# A minibinder against a Variovorax DUF4242 protein

The binder covers a surface formed by a loop near the target's N-terminus, the helix that follows it, and a neighboring helix end from later in the chain. Nonpolar side chains line the middle of this patch, and charged and polar groups surround it. The target is a DUF4242 domain-containing protein from an unclassified Variovorax, and the binder has 88 residues. All structures and binding outcomes here are computed predictions, not experimental measurements.

Target sequence: MPRYLVERTFPEGLEIPVTDVGARACGMVIANNAKRGVTWVHSYVSKDHRKSFCVYDSPNPEAIRETAGDNSLPVDTITEVTVLDPYFYRA

Starting binder: DNILRRLRRIFKRIYKLLSPKRRRVLNRTAKRILRIRSSRALTQFLIILSALYNALKGGSSFFSSDDEFERFFEELVDEGEREVRASQ

Co-folded model of the target and the binder:
């Protein structure tokens, strides 16, 4: 399954608190993504909450754009990526 | 401008999928969110309604009761209100 890095910009900031509300909101987003074969891996969010870097496994970038539309999430760029991890290089 | 137009559109769509009690919750929530006058709160509301609409359209249920639905949206608004007060 290809892996993608998706960059998003939130001019006013967006915070998803680690609360029951945040968990349920994420659950709905995750379920919508899964219907299109898009699996959320994790995300990085800038300290000011204005930029996100979301990692997905997805069959193609079109599925990612479609799920973004479903969830009303912005998309700046979608870049196909691979993982480099120090563990991979241990002898 | 653009966010309010998108909110009206998604609100209209999701409204058809809700019970009368859940419609009343959503109406109350919208009035309170608009009263906050925060672009961040509006963006958050849009994302949540969009996600909810697409989950409901696909036959999924994320709320086992009307009370659970109501508590979710009440806490969402409360968080938005607290955030604005903390930023003043």
């Amino acid at each position: 399954m290809p892996r993608y890095l998706v960059e998003r910009t939130f001019p006013e900031g967006l915070e998803i608190p680690v609360t029951d509300v945040g968990a349920r909101a994420c659950g709905m987003v995750i379920a919508n993504n899964a219907k299109r074969g898009v699996t959320w891996v994790h995300s990085y969010v800038s300290k000011d909450h204005r930029k996100s870097f979301c990692v997905y496994d997805s069959p193609n970038p079109e599925a990612i754009r479609e799920t973004a539309g479903d969830n009303s999430l912005p998309v700046d760029t979608i870049t196909e990526v691979t993982v480099l991890d120090p563990y991979f290089y241990r002898a | 401008d653009n966010i309010l137009r998108r909110l009206r559109r998604i609100f209209k769509r999701i409204y058809k999928l809700l019970s009368p009690k859940r419609r009343r919750v959503l109406n109350r929530t919208a009035k309170r969110i608009l009263r906050i006058r925060s672009s961040r709160a509006l963006t958050q509301f849009l994302i949540i309604l969009s996600a909810l609409y697409n989950a409901l359209k696909g036959g999924s249920s994320f709320f086992s009761s009307d009370d659970e639905f109501e508590r979710f949206f009440e806490e969402l608004v409360d968080e938005g209100e607290r955030e604005v007060r903390a930023s003043q």

Each variant is built on, and compared with, the best design so far, called the current lead. Changes always refer to binder residues.

## The edges of the interface

The first variant is Arg6→Met/Arg40→Phe/Phe72→Tyr. Arg6, in helix 1, grazes target Ser72; Arg40, in helix 3, rests on target Gly13 and forms a salt bridge with Glu15; Phe72, in helix 4, lies against target Val21 and Arg24. The calculation disfavors it. Phe40 covers the target loop and Tyr72 adds a hydrogen bond to the target's Val21 backbone, but these gains may not repay the lost salt bridge.

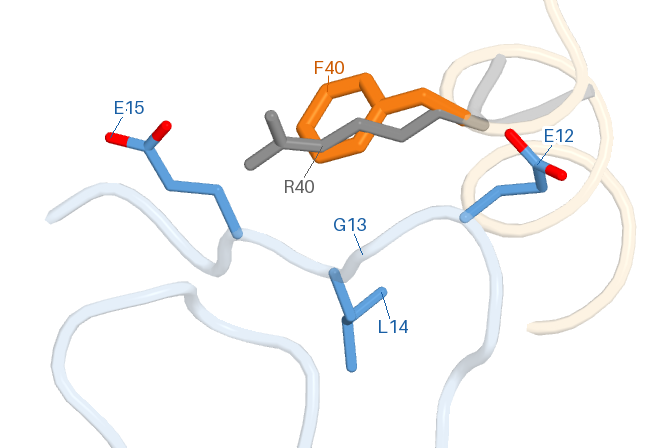
Arg40→Phe beside target Glu12 to Glu15, with the old side chain gray, the new one orange and target residues blue. Only one of the repeated predictions is pictured each time, with dashes for its possible hydrogen bonds; a bond that most other predictions lack is treated as absent in the text.

Gly58→Asp/Phe62→Leu/Phe63→Glu alters the end of helix 3 and the following loop. Gly58 brushes target Lys35, Phe62 covers target Gly27, Met28 and Ala31, and both phenylalanines contact target Arg24. This variant is strongly disfavored. Asp58 pairs with target Lys35, but neither new loop residue holds a steady contact. The aromatic rings probably supply packing that a peripheral charge pair cannot replace.

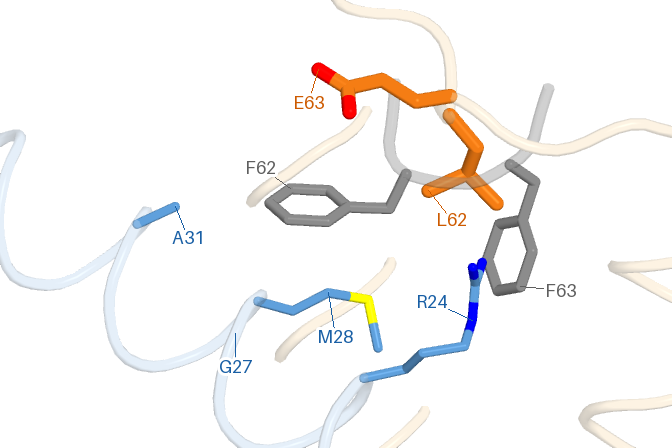
Phe62→Leu/Phe63→Glu with target Arg24, Gly27, Met28 and Ala31.

## Helices 3 and 4 along the target helix

In Ser50→Leu/Ala55→Ile/Glu79→Gln, all three original residues make hydrogen bonds: Ser50 to target Ser72, the Ala55 backbone to target Asn32, and Glu79 to target Thr19. The calculation strongly disfavors the combination and finds no reliable pose. Replacing a small hydroxyl side chain with leucine may crowd the polar contact at position 50, although the cause cannot be isolated.

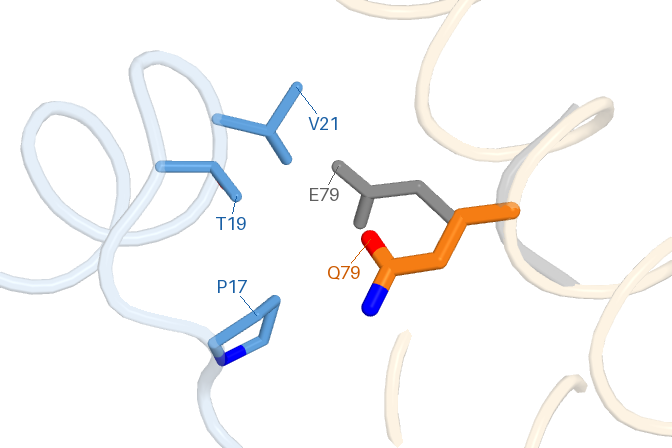
Glu79→Gln, overlaid on the earlier design's pose, near target Pro17, Thr19 and Val21.

Ile48→Gly/Ala51→Asp/Asn54→Arg runs along helix 3. Ile48 touches target Ala25, Ala51 sits on target Met28, and Asn54 hydrogen-bonds to target Lys35 and the Asp70 backbone. This too is heavily disfavored, with no dependable placement of the binder. Glycine removes packing and tends to loosen helices, while aspartate at position 51 would likely bury a charge.

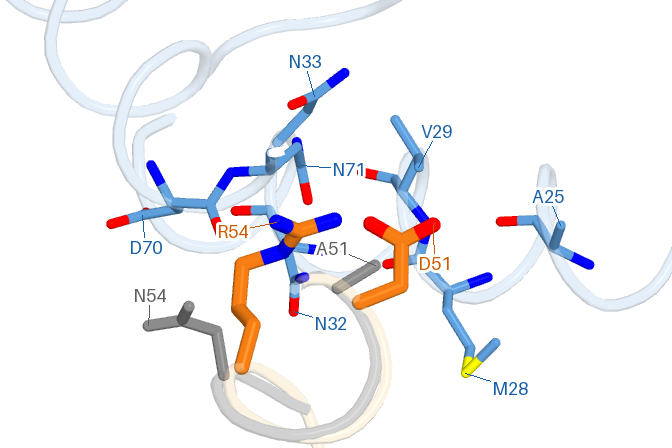
Ala51→Asp/Asn54→Arg, superposed on the earlier pose, with target Met28, Asn32, Asp70 and Asn71.

Next comes Ala55→Pro/Leu76→Phe/Glu79→Asp. Ala55 bonds through its backbone to target Asn32, Leu76 and Glu79 both lie on target Val21, and Glu79 also reaches Thr19. The variant is disfavored by a wide margin. Phe76 only skims the target, Asp79 has no stable partner, and the hydrogen bonds of binder Asn54 and residue 55 disappear. Proline, lacking an amide hydrogen, plausibly distorts the end of helix 3.

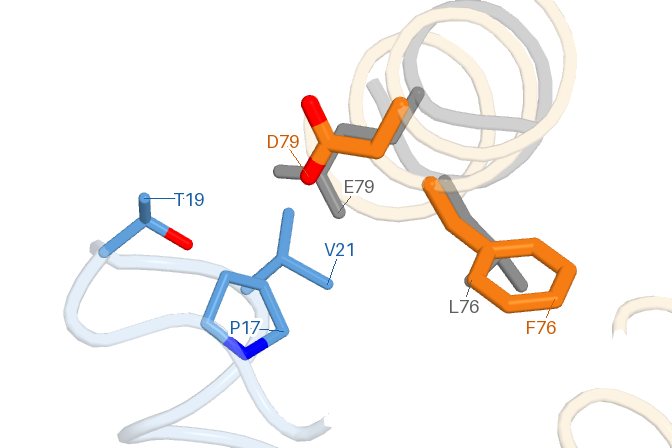
Leu76→Phe/Glu79→Asp near target Pro17, Thr19 and Val21.

Leu46→Asn/Asn54→His/Phe72→Val replaces residues that contact target Ser72, Asp70 with Lys35, and Val21 with Arg24, respectively. The calculation strongly disfavors it. His54 still rests on target Asp70 but makes neither of the earlier hydrogen bonds, Asn46 scarcely reaches its partner, and the smaller Val72 keeps its neighbors. Lost polar anchoring and thinner packing may both contribute.

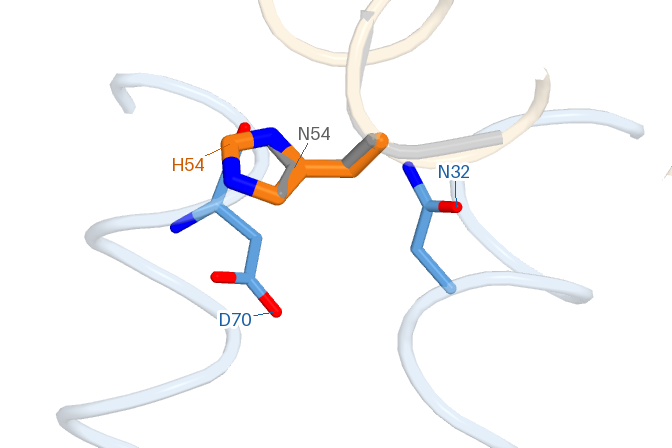
Asn54→His with target Asn32 and Asp70.

Ala51→Ser/Leu76→Phe/Glu79→Asp repeats the earlier helix 4 changes beside target Val21 and Thr19, now with a change to the alanine on target Met28. This variant is favored and becomes the current lead. Ser51 keeps the backbone hydrogen bond to target Asn32 and adds a bond to Asn71, while Phe76 and Asp79 make only glancing contacts. The new hydroxyl is a likely source of the gain, though it is not tested alone. The earlier setback with the same helix 4 pair now points toward Pro55.

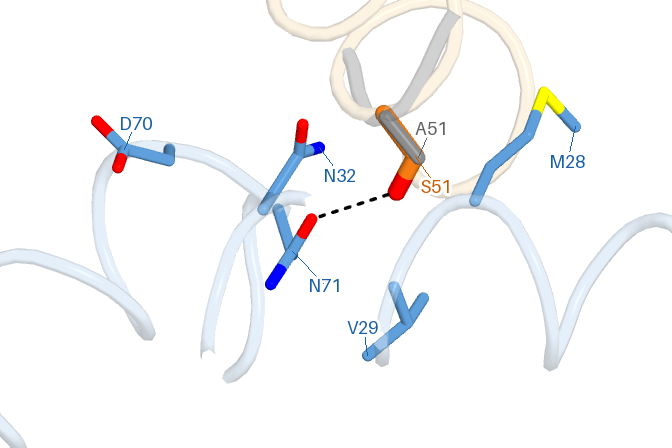
Ala51→Ser among target Met28, Val29, Asn32, Asp70 and Asn71.

## Helix 3 and the flanking loops

Arg40→Tyr is a single change. In the current lead, Arg40 lies over target Glu12 and Gly13, bonds to the Glu12 backbone and pairs with Glu15. The calculation strongly disfavors the substitution. Tyr40 contacts target Gly13 and Leu14 and bonds to the Glu15 backbone, but offers no charge. As the Phe40 variant also suggested, this acidic loop appears to prefer a cation to an aromatic ring.

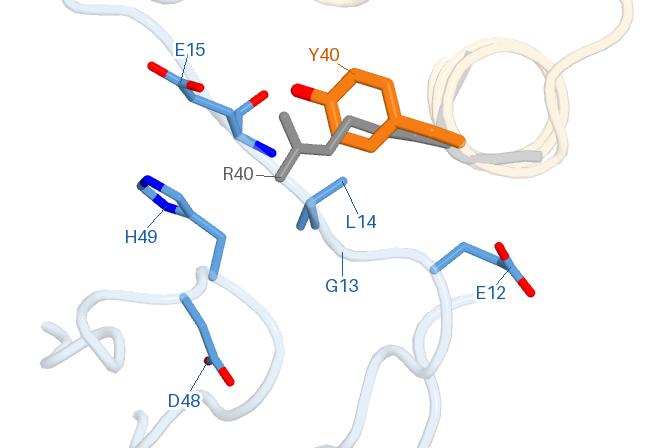
Arg40→Tyr with target Glu12 to Glu15, Asp48 and His49.

Gln44→Asn/Asn54→Tyr/Phe62→Asp affects three separate sites. Gln44 touches target Leu14 and bonds to the Glu15 backbone, Asn54 bonds to the target's Asp70 backbone, and Phe62 covers the target helix. The result is sharply disfavored. Asn44 hardly reaches the loop, Tyr54 touches target Asp70 without a hydrogen bond, and Asp62 retains only a backbone bond to target Arg24. Each loss could contribute.

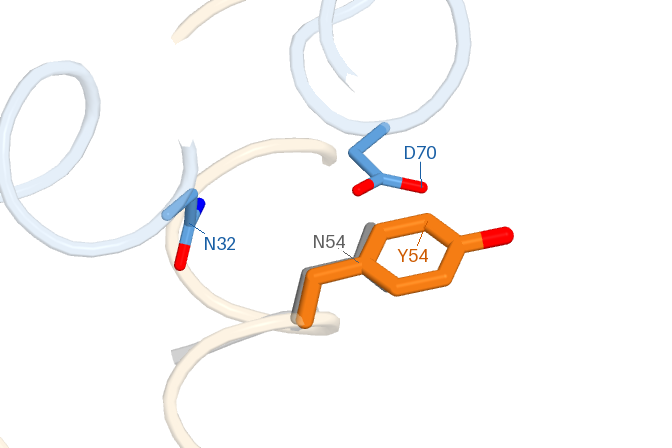
Asn54→Tyr beside target Asn32 and Asp70.

In Ser51→Tyr/Ser60→Asp/Glu68→Trp, the original Ser51 links target Asn32 and Asn71, Ser60 brushes target Lys35, and Glu68 forms a salt bridge with target Arg24. The calculation strongly disfavors the variant and cannot place it with confidence. Tyrosine is probably too large for position 51, and tryptophan cannot preserve the charge pair.

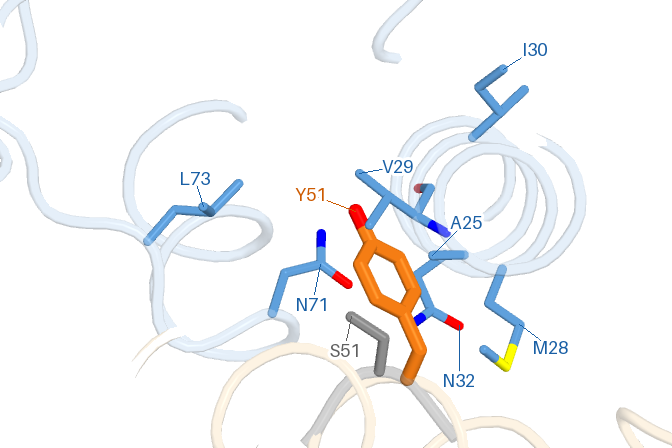
Ser51→Tyr, laid onto the earlier pose, among target Met28, Val29, Asn32, Asn71 and Leu73.

Asn27→Arg/Ala55→Pro/Ser60→Glu combines a helix 2 position that has no steady target contact with the residues beside target Asn32 and Lys35. It is heavily disfavored. Arg27 stays out of the interface and Glu60 gains a salt bridge to target Lys35, but binder Asn54 lets go of target Asp70. Pro55 touches target Asn32 without the backbone bond, again suggesting that proline disturbs this helix end.

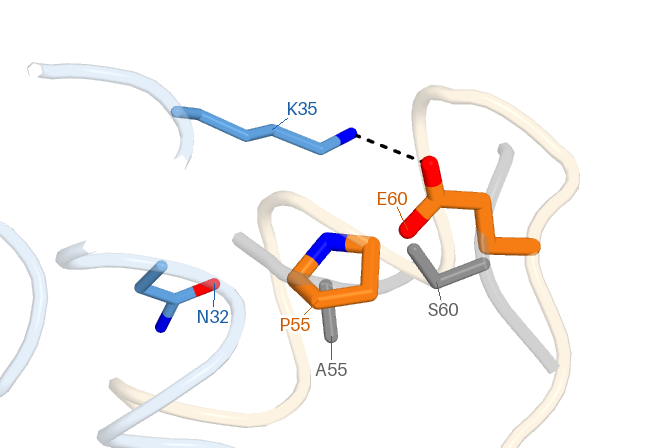
Ala55→Pro/Ser60→Glu with target Asn32 and Lys35.

Arg6→Gln/Ser51→Gly/Glu68→Asp shortens residues that graze target Ser72, bond to target Asn32 and Asn71, and pair with target Arg24. The calculation disfavors it by a large margin. Gln6 behaves much as before, and Asp68 keeps the salt bridge but loses its packing. Gly51 gives up the bond to target Asn71 and may destabilize the helix, so smallness alone seems insufficient here.

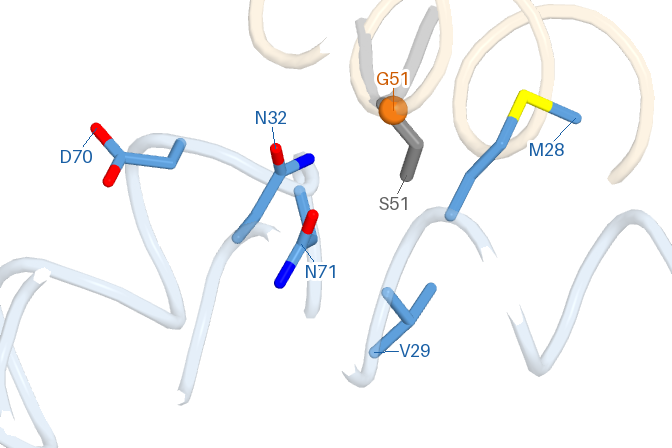
Ser51→Gly with target Met28, Val29, Asn32, Asp70 and Asn71.

## The acidic face of helix 4

Glu75→Asp/Asp79→Glu/Glu83→Asp alters length while preserving charge. Glu75 rests on target Val21, Asp79 skims target Pro17, and Glu83 sits near the like-charged target Glu15. The calculation is indifferent, and the current lead is retained. Glu79 recovers contact with target Thr19 and Val21 as Asp75 draws back from Val21, and Asp83 remains near the target's Glu15. The effects may cancel, or may simply be small.

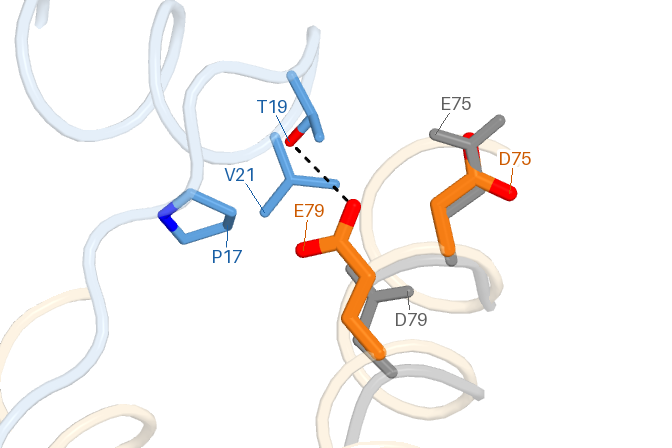
Glu75→Asp/Asp79→Glu near target Pro17, Thr19 and Val21.

## Contacts across the nonpolar patch

Ser39→His/Leu46→Ile/Phe62→Ala changes the residues on target Glu12, on target Ser72, and over target Gly27, Met28 and Ala31. The variant is disfavored. His39 keeps its contact, Ile46 loosens, and Ala62 holds only the backbone bond to target Arg24. Like leucine and aspartate before it, alanine leaves the target helix uncovered, which probably explains part of the loss.

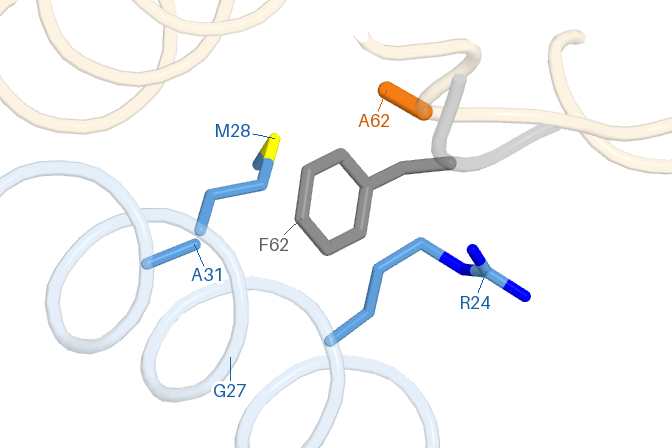
Phe62→Ala with target Arg24, Gly27, Met28 and Ala31.

Ser51→Lys/Leu52→Lys/Asn54→His targets the stretch of helix 3 that meets target Asn32 and Asn71, Met28, and Asp70, respectively. The calculation strongly disfavors it, and no convincing pose emerges. The lysines would likely force long, charged side chains into a close, partly nonpolar contact, and histidine has already appeared a poor substitute for Asn54.

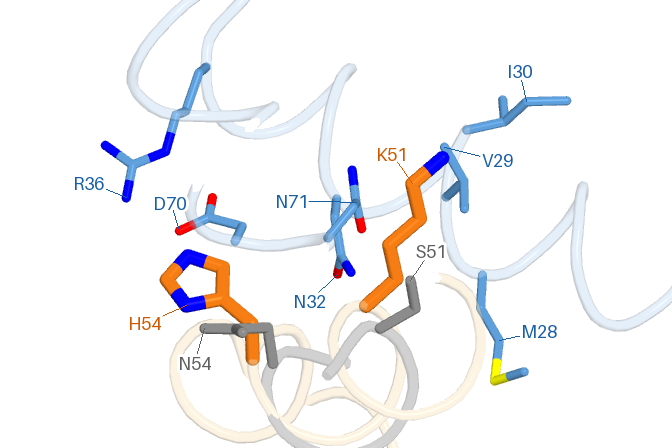
Ser51→Lys/Asn54→His, overlaid on the earlier pose, with target Met28, Val29, Asn32, Asp70 and Asn71.

Gln44→Phe replaces only the glutamine that touches target Leu14 and bonds to the Glu15 backbone. It is favored by the calculation and is carried forward as the current lead. Phe44 nestles among target Leu14, Ile16, Pro17, Val21 and Ala25, while binder Thr43 gains contact with Leu14 and binder Arg40 bonds to the target's Asp48 backbone. Filling this nonpolar hollow appears to be worth more than the hydrogen bond surrendered.

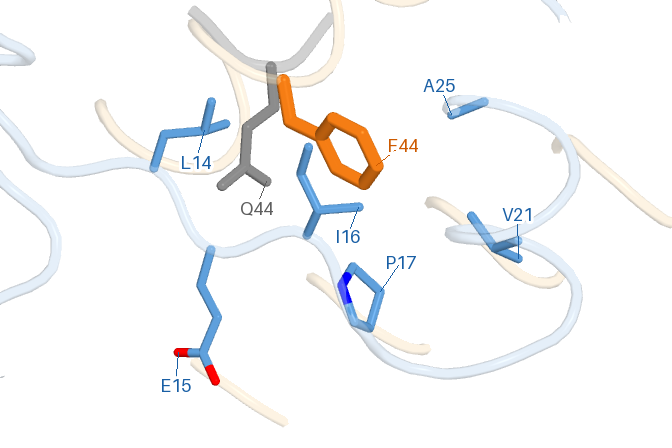
Gln44→Phe among target Leu14, Glu15, Ile16, Pro17, Val21 and Ala25.

In Tyr15→Arg/Leu52→Met/Ala55→Leu, the original Tyr15 of helix 1 has no steady target contact, Leu52 lies on target Met28, and Ala55 bonds through its backbone to target Asn32. The calculation favors this variant, which takes over as the current lead. Arg15 stays clear of the target, Met52 preserves the Met28 contact, and Leu55 spreads over target Met28, Ala31 and Asn32, while binder Phe62 shifts away from Ala31. The added leucine surface is a plausible cause, although no variant isolates it.

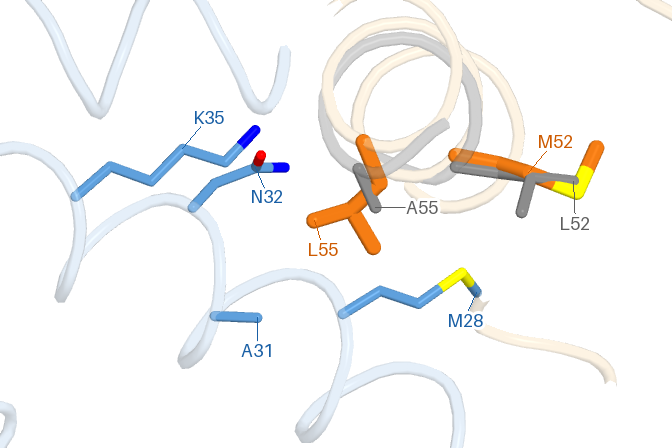
Leu52→Met/Ala55→Leu with target Met28, Ala31, Asn32 and Lys35.

## What the target wants from a binder

The best design carries Tyr15→Arg/Gln44→Phe/Ala51→Ser/Leu52→Met/Ala55→Leu/Leu76→Phe/Glu79→Asp. The calculation strongly favors it over the start and models its interface with confidence.

Final binder: DNILRRLRRIFKRIRKLLSPKRRRVLNRTAKRILRIRSSRALTFFLIILSSMYNLLKGGSSFFSSDDEFERFFEEFVDDGEREVRASQ

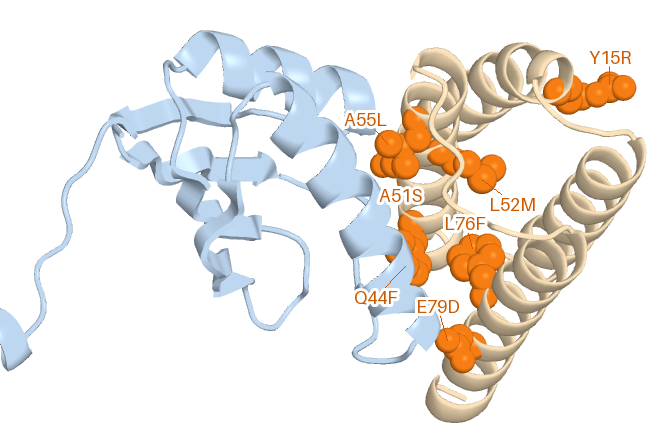
The whole final complex, with the target pale blue, the binder pale orange and side chains that differ from the start shown as orange spheres.

The predictions favor a nonpolar center supplied largely by helix 3. Phe44 fills the hollow between target Leu14 and Val21, beside binder Ile47 and Ile48, while Met52 and Leu55 cover target Met28. Binder Phe62, Phe63 and Phe72 complete the packing around target Arg24.

Around this center, the favored designs keep specific polar partners: Arg40 for target Glu15, Ser50 for target Ser72, a small Ser51 for target Asn71, Asn54 for the target's Asp70 backbone, and Glu68 for target Arg24. The lengths of the acidic side chains at binder positions 75, 79 and 83 seem to matter less.

The predictions argue against aromatic residues at binder position 40, glycine or bulky or charged residues at 51, larger replacements for Asn54, proline at 55, and loss of the ring at 62. New salt bridges to target Lys35 do not rescue variants that lose other contacts. Only the preferences at positions 40 and 44 rest on single changes; the rest are inferred from changes made together.